# Substitutions in a nanobody against a HigA family antitoxin

The target is a HigA family addiction module antitoxin from Xanthomonadaceae.

Target sequence: MKRLPSAQESSSNMPTLSDHPGKRLAKLLAERNITPYRCATDMRVSKPRIYELAKCQGSVTPALALRLGLYFGDGAEEWMSAQTRYDLAIHAIELHAELKNIRPLKLSDAPNSNQGQTP

Starting nanobody, numbered sequentially along the chain: EVQLLESGGGEVQPGGSLRLSCAASGFTIPALLSSWYRQAPGKQREWVSVINRAGRTYYAESVKGRFTISRDNAKNTLYLQMSSLRAEDTAVYYCAKLVRSGTSNLEYWGQGTLVTVKP

Folding the sequences together gives this model.
Amino acid sequence: MKRLPSAQESSSNMPTLSDHPGKRLAKLLAERNITPYRCATDMRVSKPRIYELAKCQGSVTPALALRLGLYFGDGAEEWMSAQTRYDLAIHAIELHAELKNIRPLKLSDAPNSNQGQTP
Amino acid sequence: EVQLLESGGGEVQPGGSLRLSCAASGFTIPALLSSWYRQAPGKQREWVSVINRAGRTYYAESVKGRFTISRDNAKNTLYLQMSSLRAEDTAVYYCAKLVRSGTSNLEYWGQGTLVTVKP
Repeated sequence: MKRLPSAQESSSNMPTLSDHPGKRLAKLLAERNITPYRCATDMRVSKPRIYELAKCQGSVTPALALRLGLYFGDGAEEWMSAQTRYDLAIHAIELHAELKNIRPLKLSDAPNSNQGQTP
Repeated sequence: EVQLLESGGGEVQPGGSLRLSCAASGFTIPALLSSWYRQAPGKQREWVSVINRAGRTYYAESVKGRFTISRDNAKNTLYLQMSSLRAEDTAVYYCAKLVRSGTSNLEYWGQGTLVTVKP
């Protein structure tokens, strides 16, 4: 009975609402008056890694998320969520035509197996 | 060195038209998404329009029917044709391009071009 929501037909209204996590980094550095040089030094990561991320020319890996979350006090999960939301938004725009051909799995499509008997 | 250079901003009367250009250089990989953003004084930067690699276009509701994004791949130039301009369209307009490098989505920004709609 359920049909797919109009989102599959309305993905043309999907703006890039999720900011690159590098914008979060750049904002925190400015607010705290910390240079990228100092940030990289304090976190013991390469300076280019931090400069590039702040310019949205890099990505947050789990290892970097742990360091950023400790350094800024907001936790690794916040950084991974920001990266994930950004990547999903970008890929949804890129893959729009392909994704509309995928239907959700229904339980009635699962095999009727006689192997699932319980004691 | 990746560079994005916006041009075509200026003063225009209400109801007038302007065409913004964004010349791209230094890209070794085709852009995944090419976008226009704008920021009015005292407001947050907002998305205006995006064109994906396949040429599919998307627009913010506030500009649909008045603005047209396009590109010329031979000239590595992104365009925004603005028509029926209104005072609320006054903003600094930014070009942004995303490329995929490995598993990362990398964002490059121009410095912006000012559009002023005067009575």

Every structure and binding outcome here is a computed prediction, and none has been tested by experiment.

## Y58->F + L106->N

The Y58->F + L106->N mutant is predicted to bind the target more tightly than the starting design. In the binder's CDR2, Y58 rests against target S11 and I93, whereas F58, lacking the hydroxyl, sits among M14, I93 and H96. In CDR3, L106 lies against target Q57 and G58. N106 still touches Q57 and adds a hydrogen bond to the G58 backbone.

Elsewhere, binder S104 gains contact with target G58, and binder L98 loses target Y86. Either substitution could account for the gain, and both are carried forward in the incumbent, the best design so far.

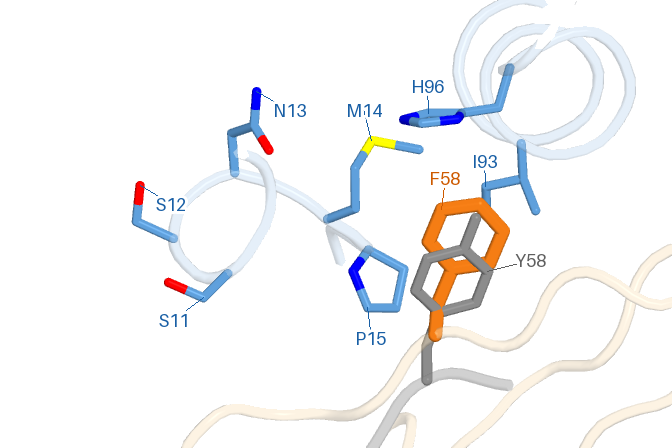
Y58->F, with the old side chain in gray, the new one in orange, and target residues including S11, M14, I93 and H96 in blue. Each close-up shows one of several predicted models, with close polar atoms joined by dashes; the text follows the consensus of the predictions, so the two can differ.

## R56->Y

For the R56->Y mutant, predicted affinity rises relative to the incumbent. R56, in CDR2, touches target H96 and hydrogen bonds to it, but also holds a positive charge near target K100. Y56 gives up the hydrogen bond and lies against H96 and A97 on the target helix. Relief of the repulsion between like charges is a plausible reason for the gain. This mutant becomes the incumbent.

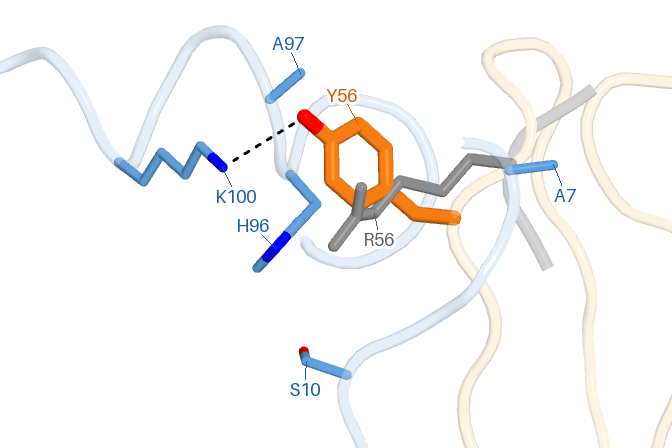
R56->Y beside target H96, A97 and K100.

## N106->L

The N106->L substitution severely compromises predicted affinity. Restoring the starting leucine in CDR3 preserves contact with target Q57 but removes the hydrogen bond to the G58 backbone. Binder S104 also parts from target G58, and binder E107 no longer packs against target C56.

This reversal isolates one half of the earlier pair and shows that N106 matters in its own right, probably because its amide secures CDR3 to the target loop. The incumbent keeps N106.

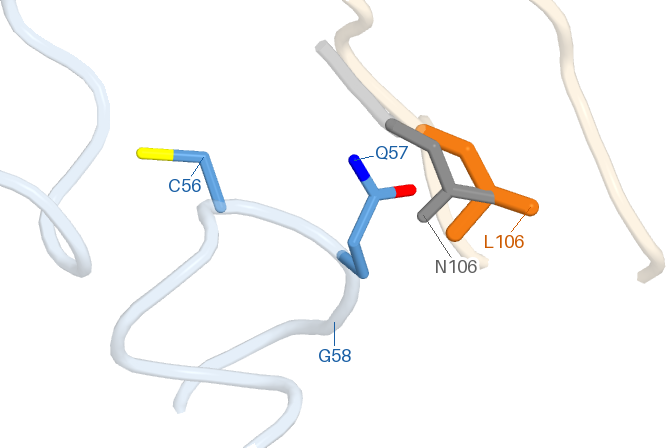
N106->L beside target C56, Q57 and G58.

## E107->K

Taken alone, E107->K is expected to make binding far weaker than the incumbent's. In CDR3, E107 nestles against target H20, C56 and Y86, forms backbone hydrogen bonds with C56 and Q57, and hydrogen bonds to Y86. K107 retains only the backbone bond to Q57, and binder N105 loses its bond to target H20.

A longer, positive side chain cannot accept hydrogen bonds as glutamate does, and it seems to unsettle the neighboring backbone too. E107 stays.

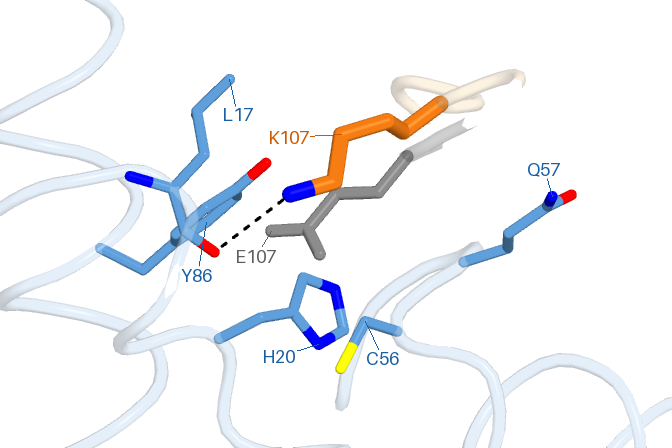
E107->K among target H20, C56, Q57 and Y86.

## A54->G

For the A54->G mutant, computed affinity stays about level. A54, in CDR2, only grazes target L4, and glycine makes no lasting contact. The methyl group appears to contribute little at this edge of the interface, and the incumbent is unchanged.

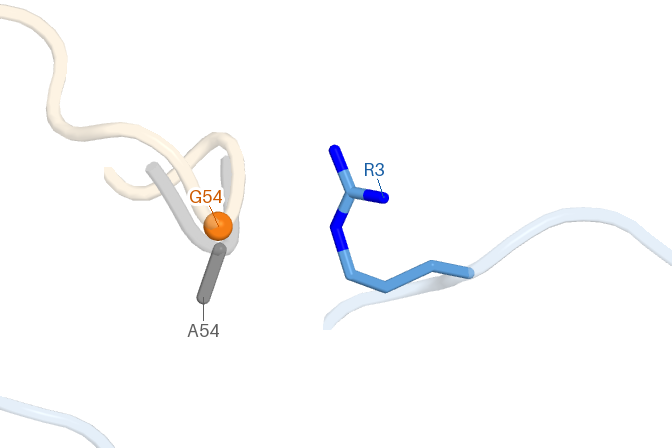
A54->G with target R3.

## L33->W

The L33->W substitution lowers predicted affinity. L33, in CDR1, sits against I90, I93 and E94 on the target helix. Tryptophan keeps I90 and I93, loses E94, and reaches M14, P15 and L17. Binder Y37 gains target T16, and binder L98 and E107 gain target L17, while binder V50 loses target I93.

A wider footprint need not be a better one: the bulky indole may shift how the binder sits on the helix. L33 is retained.

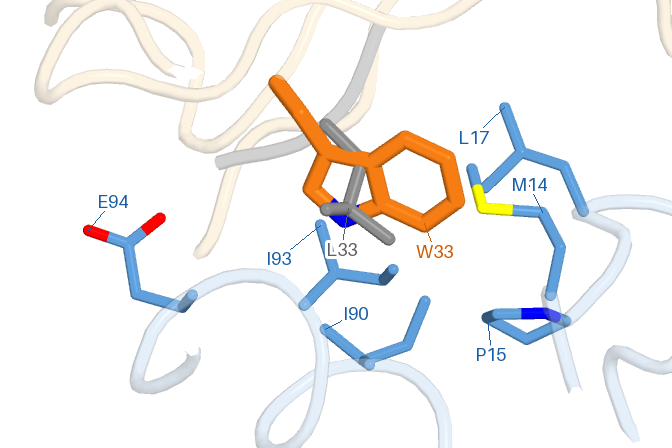
L33->W among target M14, P15, L17, I90, I93 and E94.

## T57->K + N105->W

Taken together, T57->K + N105->W is predicted to bind less tightly than the incumbent. In CDR2, T57 brushes target residues A7 to S10, and K57 finds no stable partner. In CDR3, N105 touches target Y86 and hydrogen bonds to H20, D87 and H91. W105 adds a backbone bond with target G58 and packing against I90 and H91, but loses the H91 hydrogen bond. Binder R100 also stops packing against H91.

Disturbance around target H91 may be the cost, although the pair does not separate the two effects. Neither substitution is kept.

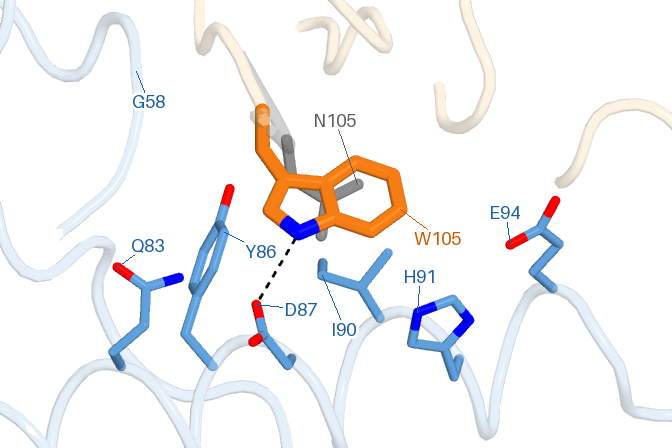
N105->W among target G58, Y86, D87, I90 and H91.

## Y56->L

For the Y56->L mutant, modelled affinity is about that of the incumbent. The CDR2 tyrosine touches target H96 and A97, while leucine reaches only H96. Neither the aromatic ring nor the A97 contact seems essential, which fits the idea that removing arginine is what helps here. The incumbent keeps Y56.

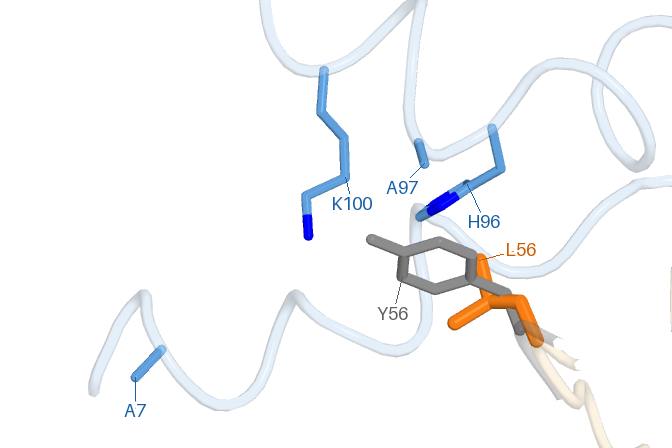
Y56->L beside target H96, A97 and K100.

## L98->V

The L98->V substitution boosts predicted affinity. Both side chains at this CDR3 position rest on target I90, so the direct contact does not explain the gain. In CDR2, N52 and R53 gain hydrogen bonds with target E94. On the other side of the balance, framework R45 comes near the like-charged target K23, and binder E107 loses its packing against target C56.

The shorter, branched valine may let the binder settle better on the helix. This mutant becomes the incumbent.

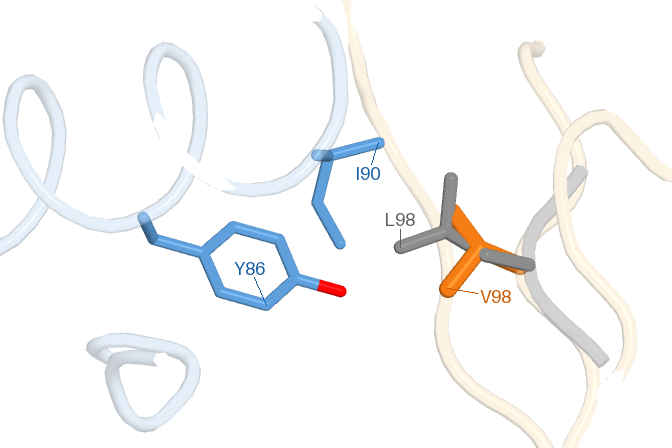
L98->V beside target Y86 and I90.

## N106->Y

On its own, N106->Y is expected to loosen binding. The CDR3 asparagine hydrogen bonds to target Q57 and the G58 backbone, while tyrosine merely leans on those residues. Binder S104 also loses its bond to the backbone of target S59. As with leucine, surface contact seems a poor replacement for a short, well-placed amide, and N106 stays.

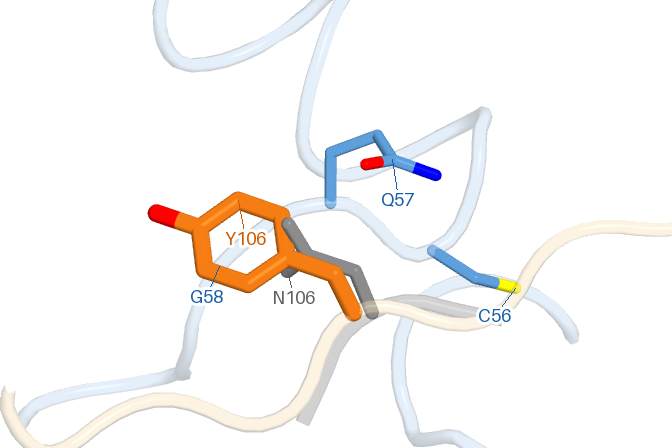
N106->Y beside target C56, Q57 and G58.

## L32->I

For the L32->I mutant, predicted affinity holds roughly steady. Either isomer at this CDR1 position lies against target E94. Binder R100 gains a salt bridge to E94 and binder N105 meets target I90, but binder N52 and R53 lose hydrogen bonds with E94, as does S104 with the target S59 backbone. These changes may offset one another, and L32 remains.

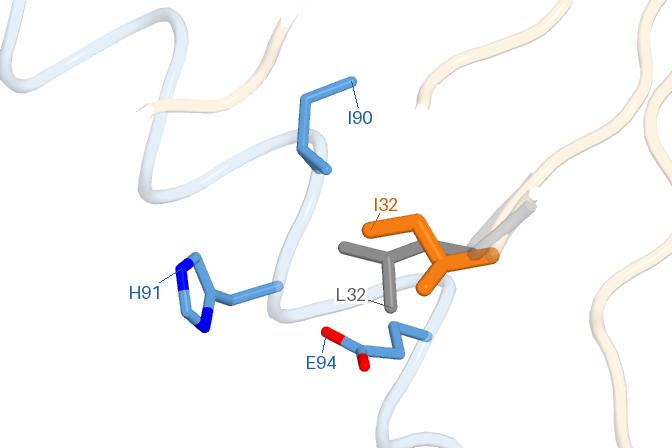
L32->I beside target I90, H91 and E94.

## F58->L + Y59->L

The F58->L + Y59->L pair leaves computed affinity about where it is. In CDR2, F58 touches target M14, I93 and H96, whereas L58 touches P15. Binder Y59 skims target E9, and L59 has no persistent contact. Binder Y56 shifts from target A97 to I93, perhaps covering for the missing phenyl ring, while binder R53 and S104 lose hydrogen bonds. Neither substitution is carried forward.

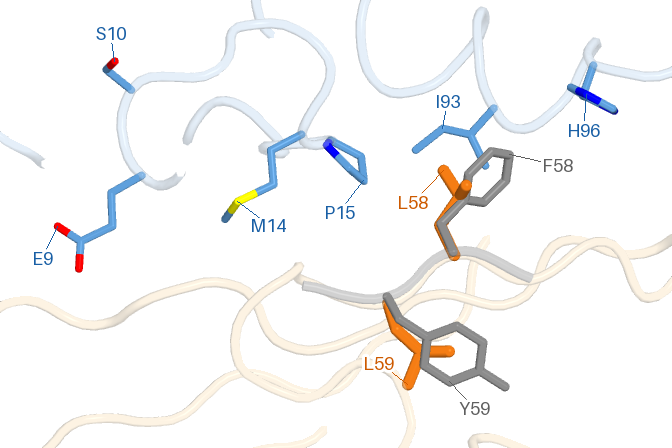
F58->L + Y59->L with target E9, M14, P15, I93 and H96.

## R100->N

The R100->N mutant is predicted to bind about as tightly as the incumbent. R100, in CDR3, lies against target H91 and hydrogen bonds to it, while the shorter asparagine scarcely reaches it. Hydrogen bonds from binder S104 to target S59 and from binder N106 to target Q57 also disappear. The contacts do not explain why these losses cost so little. R100 stays.

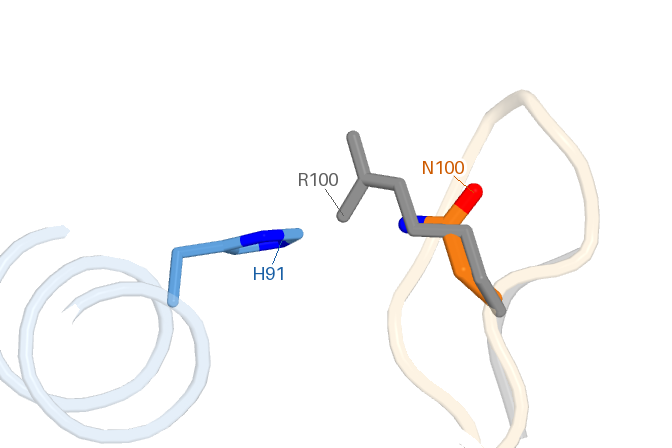
R100->N beside target H91.

## N105->T

For the N105->T mutant, predicted affinity falls. Threonine at this CDR3 position keeps the backbone hydrogen bond to target H20, adds one to S59 and touches Y86, but lacks asparagine's bonds to D87 and H91. Binder R100 and S104 also lose their hydrogen bonds to target H91 and S59, respectively.

Asparagine seems to have the reach and geometry to bond with both D87 and H91, which neither threonine nor tryptophan does. N105 is retained.

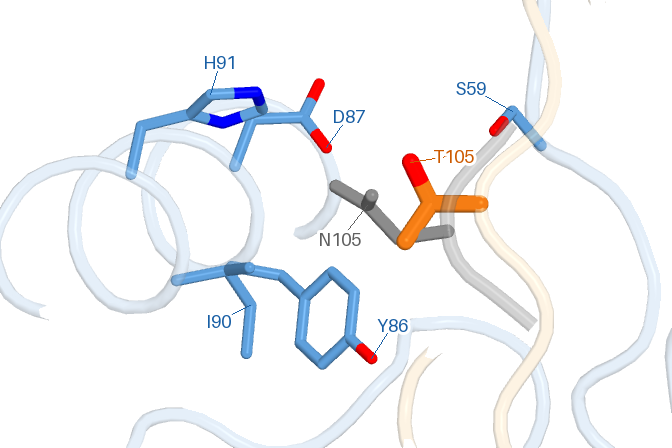
N105->T among target S59, Y86, D87 and H91.

## Y56->F

The Y56->F substitution spares modelled affinity. Phenylalanine lies against target H96 and A97 just as the CDR2 tyrosine does, so the hydroxyl appears dispensable. With no clear gain, the incumbent stands.

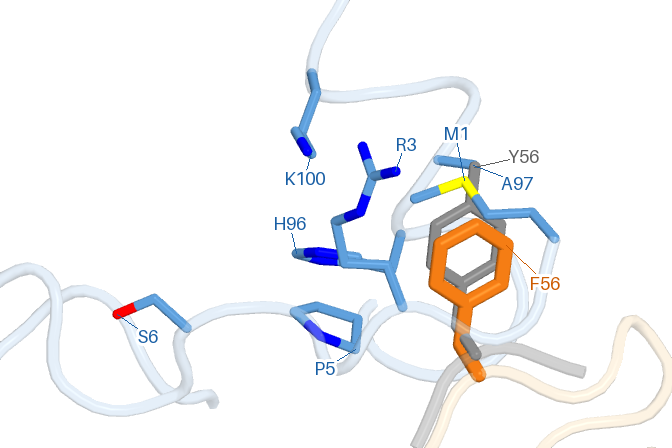
Y56->F with target residues including H96, A97 and K100.

## Y59->H

Taken alone, Y59->H is expected to leave binding about as tight as the incumbent's. This CDR2 position exchanges a glancing contact with target E9 for an equally faint one with M14. Neither ring seems engaged enough to matter, and Y59 remains.

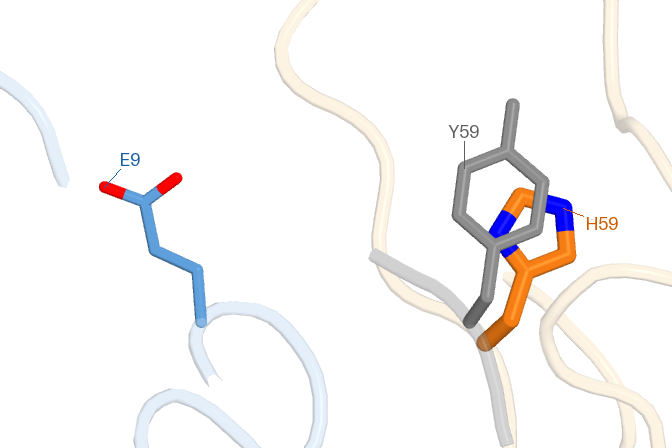
Y59->H with target E9.

## T57->R

For the T57->R mutant, computed affinity stays about level. Threonine in CDR2 lightly brushes target Q8 and E9, and arginine does the same with A7 and E9, forming no salt bridge. Binder S104 loses its bond to the target S59 backbone.

Tolerance of a positive charge here suggests, without proving, that tryptophan is the costly half of T57->K + N105->W. The incumbent keeps T57.

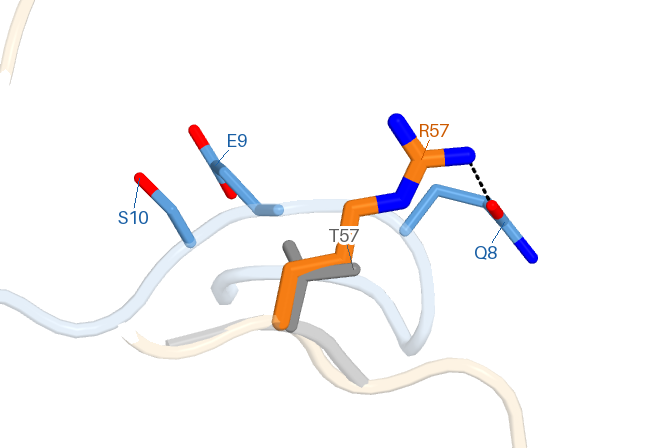
T57->R beside target Q8, E9 and S10.

## L33->D + Y59->H

The L33->D + Y59->H pair sharply reduces predicted affinity. In the incumbent, L33 of CDR1 sits against target I90, I93 and E94, and Y59 of CDR2 grazes target E9. The mutant cannot be placed reliably on the target, so its contacts are unknown.

Because Y59->H alone changes little, L33->D is the likely cause. Aspartate would put a negative charge against two isoleucines and next to a glutamate, combining poor solvation with repulsion. Both substitutions are dropped.

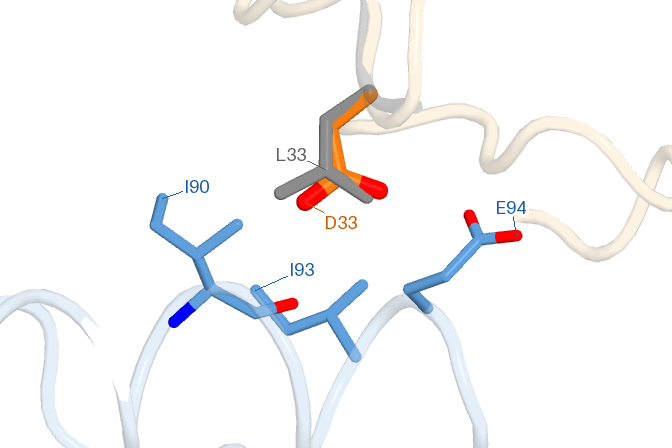
L33->D laid onto the incumbent's pose, beside target I90, I93 and E94.

## Y56->G

The Y56->G mutant is predicted to bind about as tightly as the incumbent. Removing this CDR2 side chain ends its contacts with target H96 and A97, and binder N52 loses its bond to the target E94 backbone. That even glycine serves supports the inference that R56->Y helps mainly by removing a positive charge near target K100. Y56 stays.

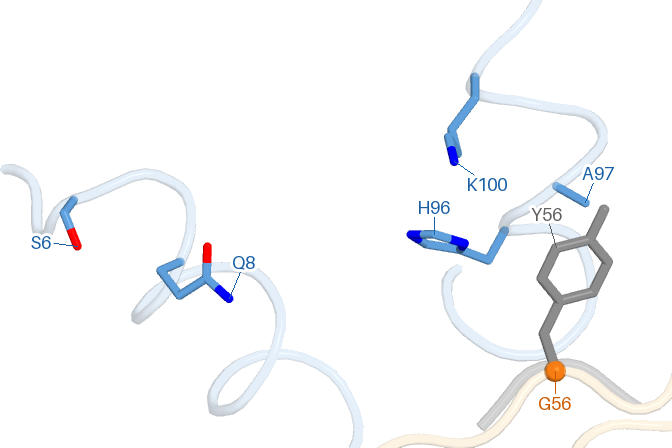
Y56->G with target residues including H96, A97 and K100.

## The top-ranked design

The best design of the series carries R56->Y + Y58->F + L98->V + L106->N. Its predicted binding is far better than the starting design's, and its interface is modelled with confidence.

Final sequence: EVQLLESGGGEVQPGGSLRLSCAASGFTIPALLSSWYRQAPGKQREWVSVINRAGYTFYAESVKGRFTISRDNAKNTLYLQMSSLRAEDTAVYYCAKVVRSGTSNNEYWGQGTLVTVKP

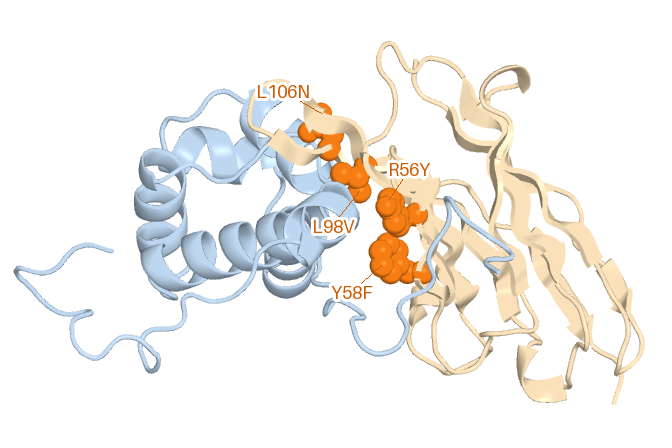
The whole final complex, with the target in pale blue, the binder in pale orange, and side chains that differ from the start as orange spheres.

## What this target wants from a binder

The predictions favor a precise polar stretch in CDR3. Binder N105 hydrogen bonds to target H20, D87 and H91, binder N106 to target Q57 and G58, and binder E107 to target C56, Q57 and Y86. Short amides suit the first two positions and glutamate suits the third. Every mutant that replaces one of these residues ranks lower.

Against target I90 and I93, the predictions favor aliphatic side chains of modest size, with leucine at binder position 33 and valine at 98. At binder position 56, near target K100, all the uncharged residues tried do about equally well. Binder positions 32, 54, 57, 58, 59 and 100 each tolerate some change.

The choices to avoid in the binder, by these predictions, are bulk or negative charge at 33, arginine at 56, threonine and probably tryptophan at 105, leucine or tyrosine at 106, and charge reversal at 107.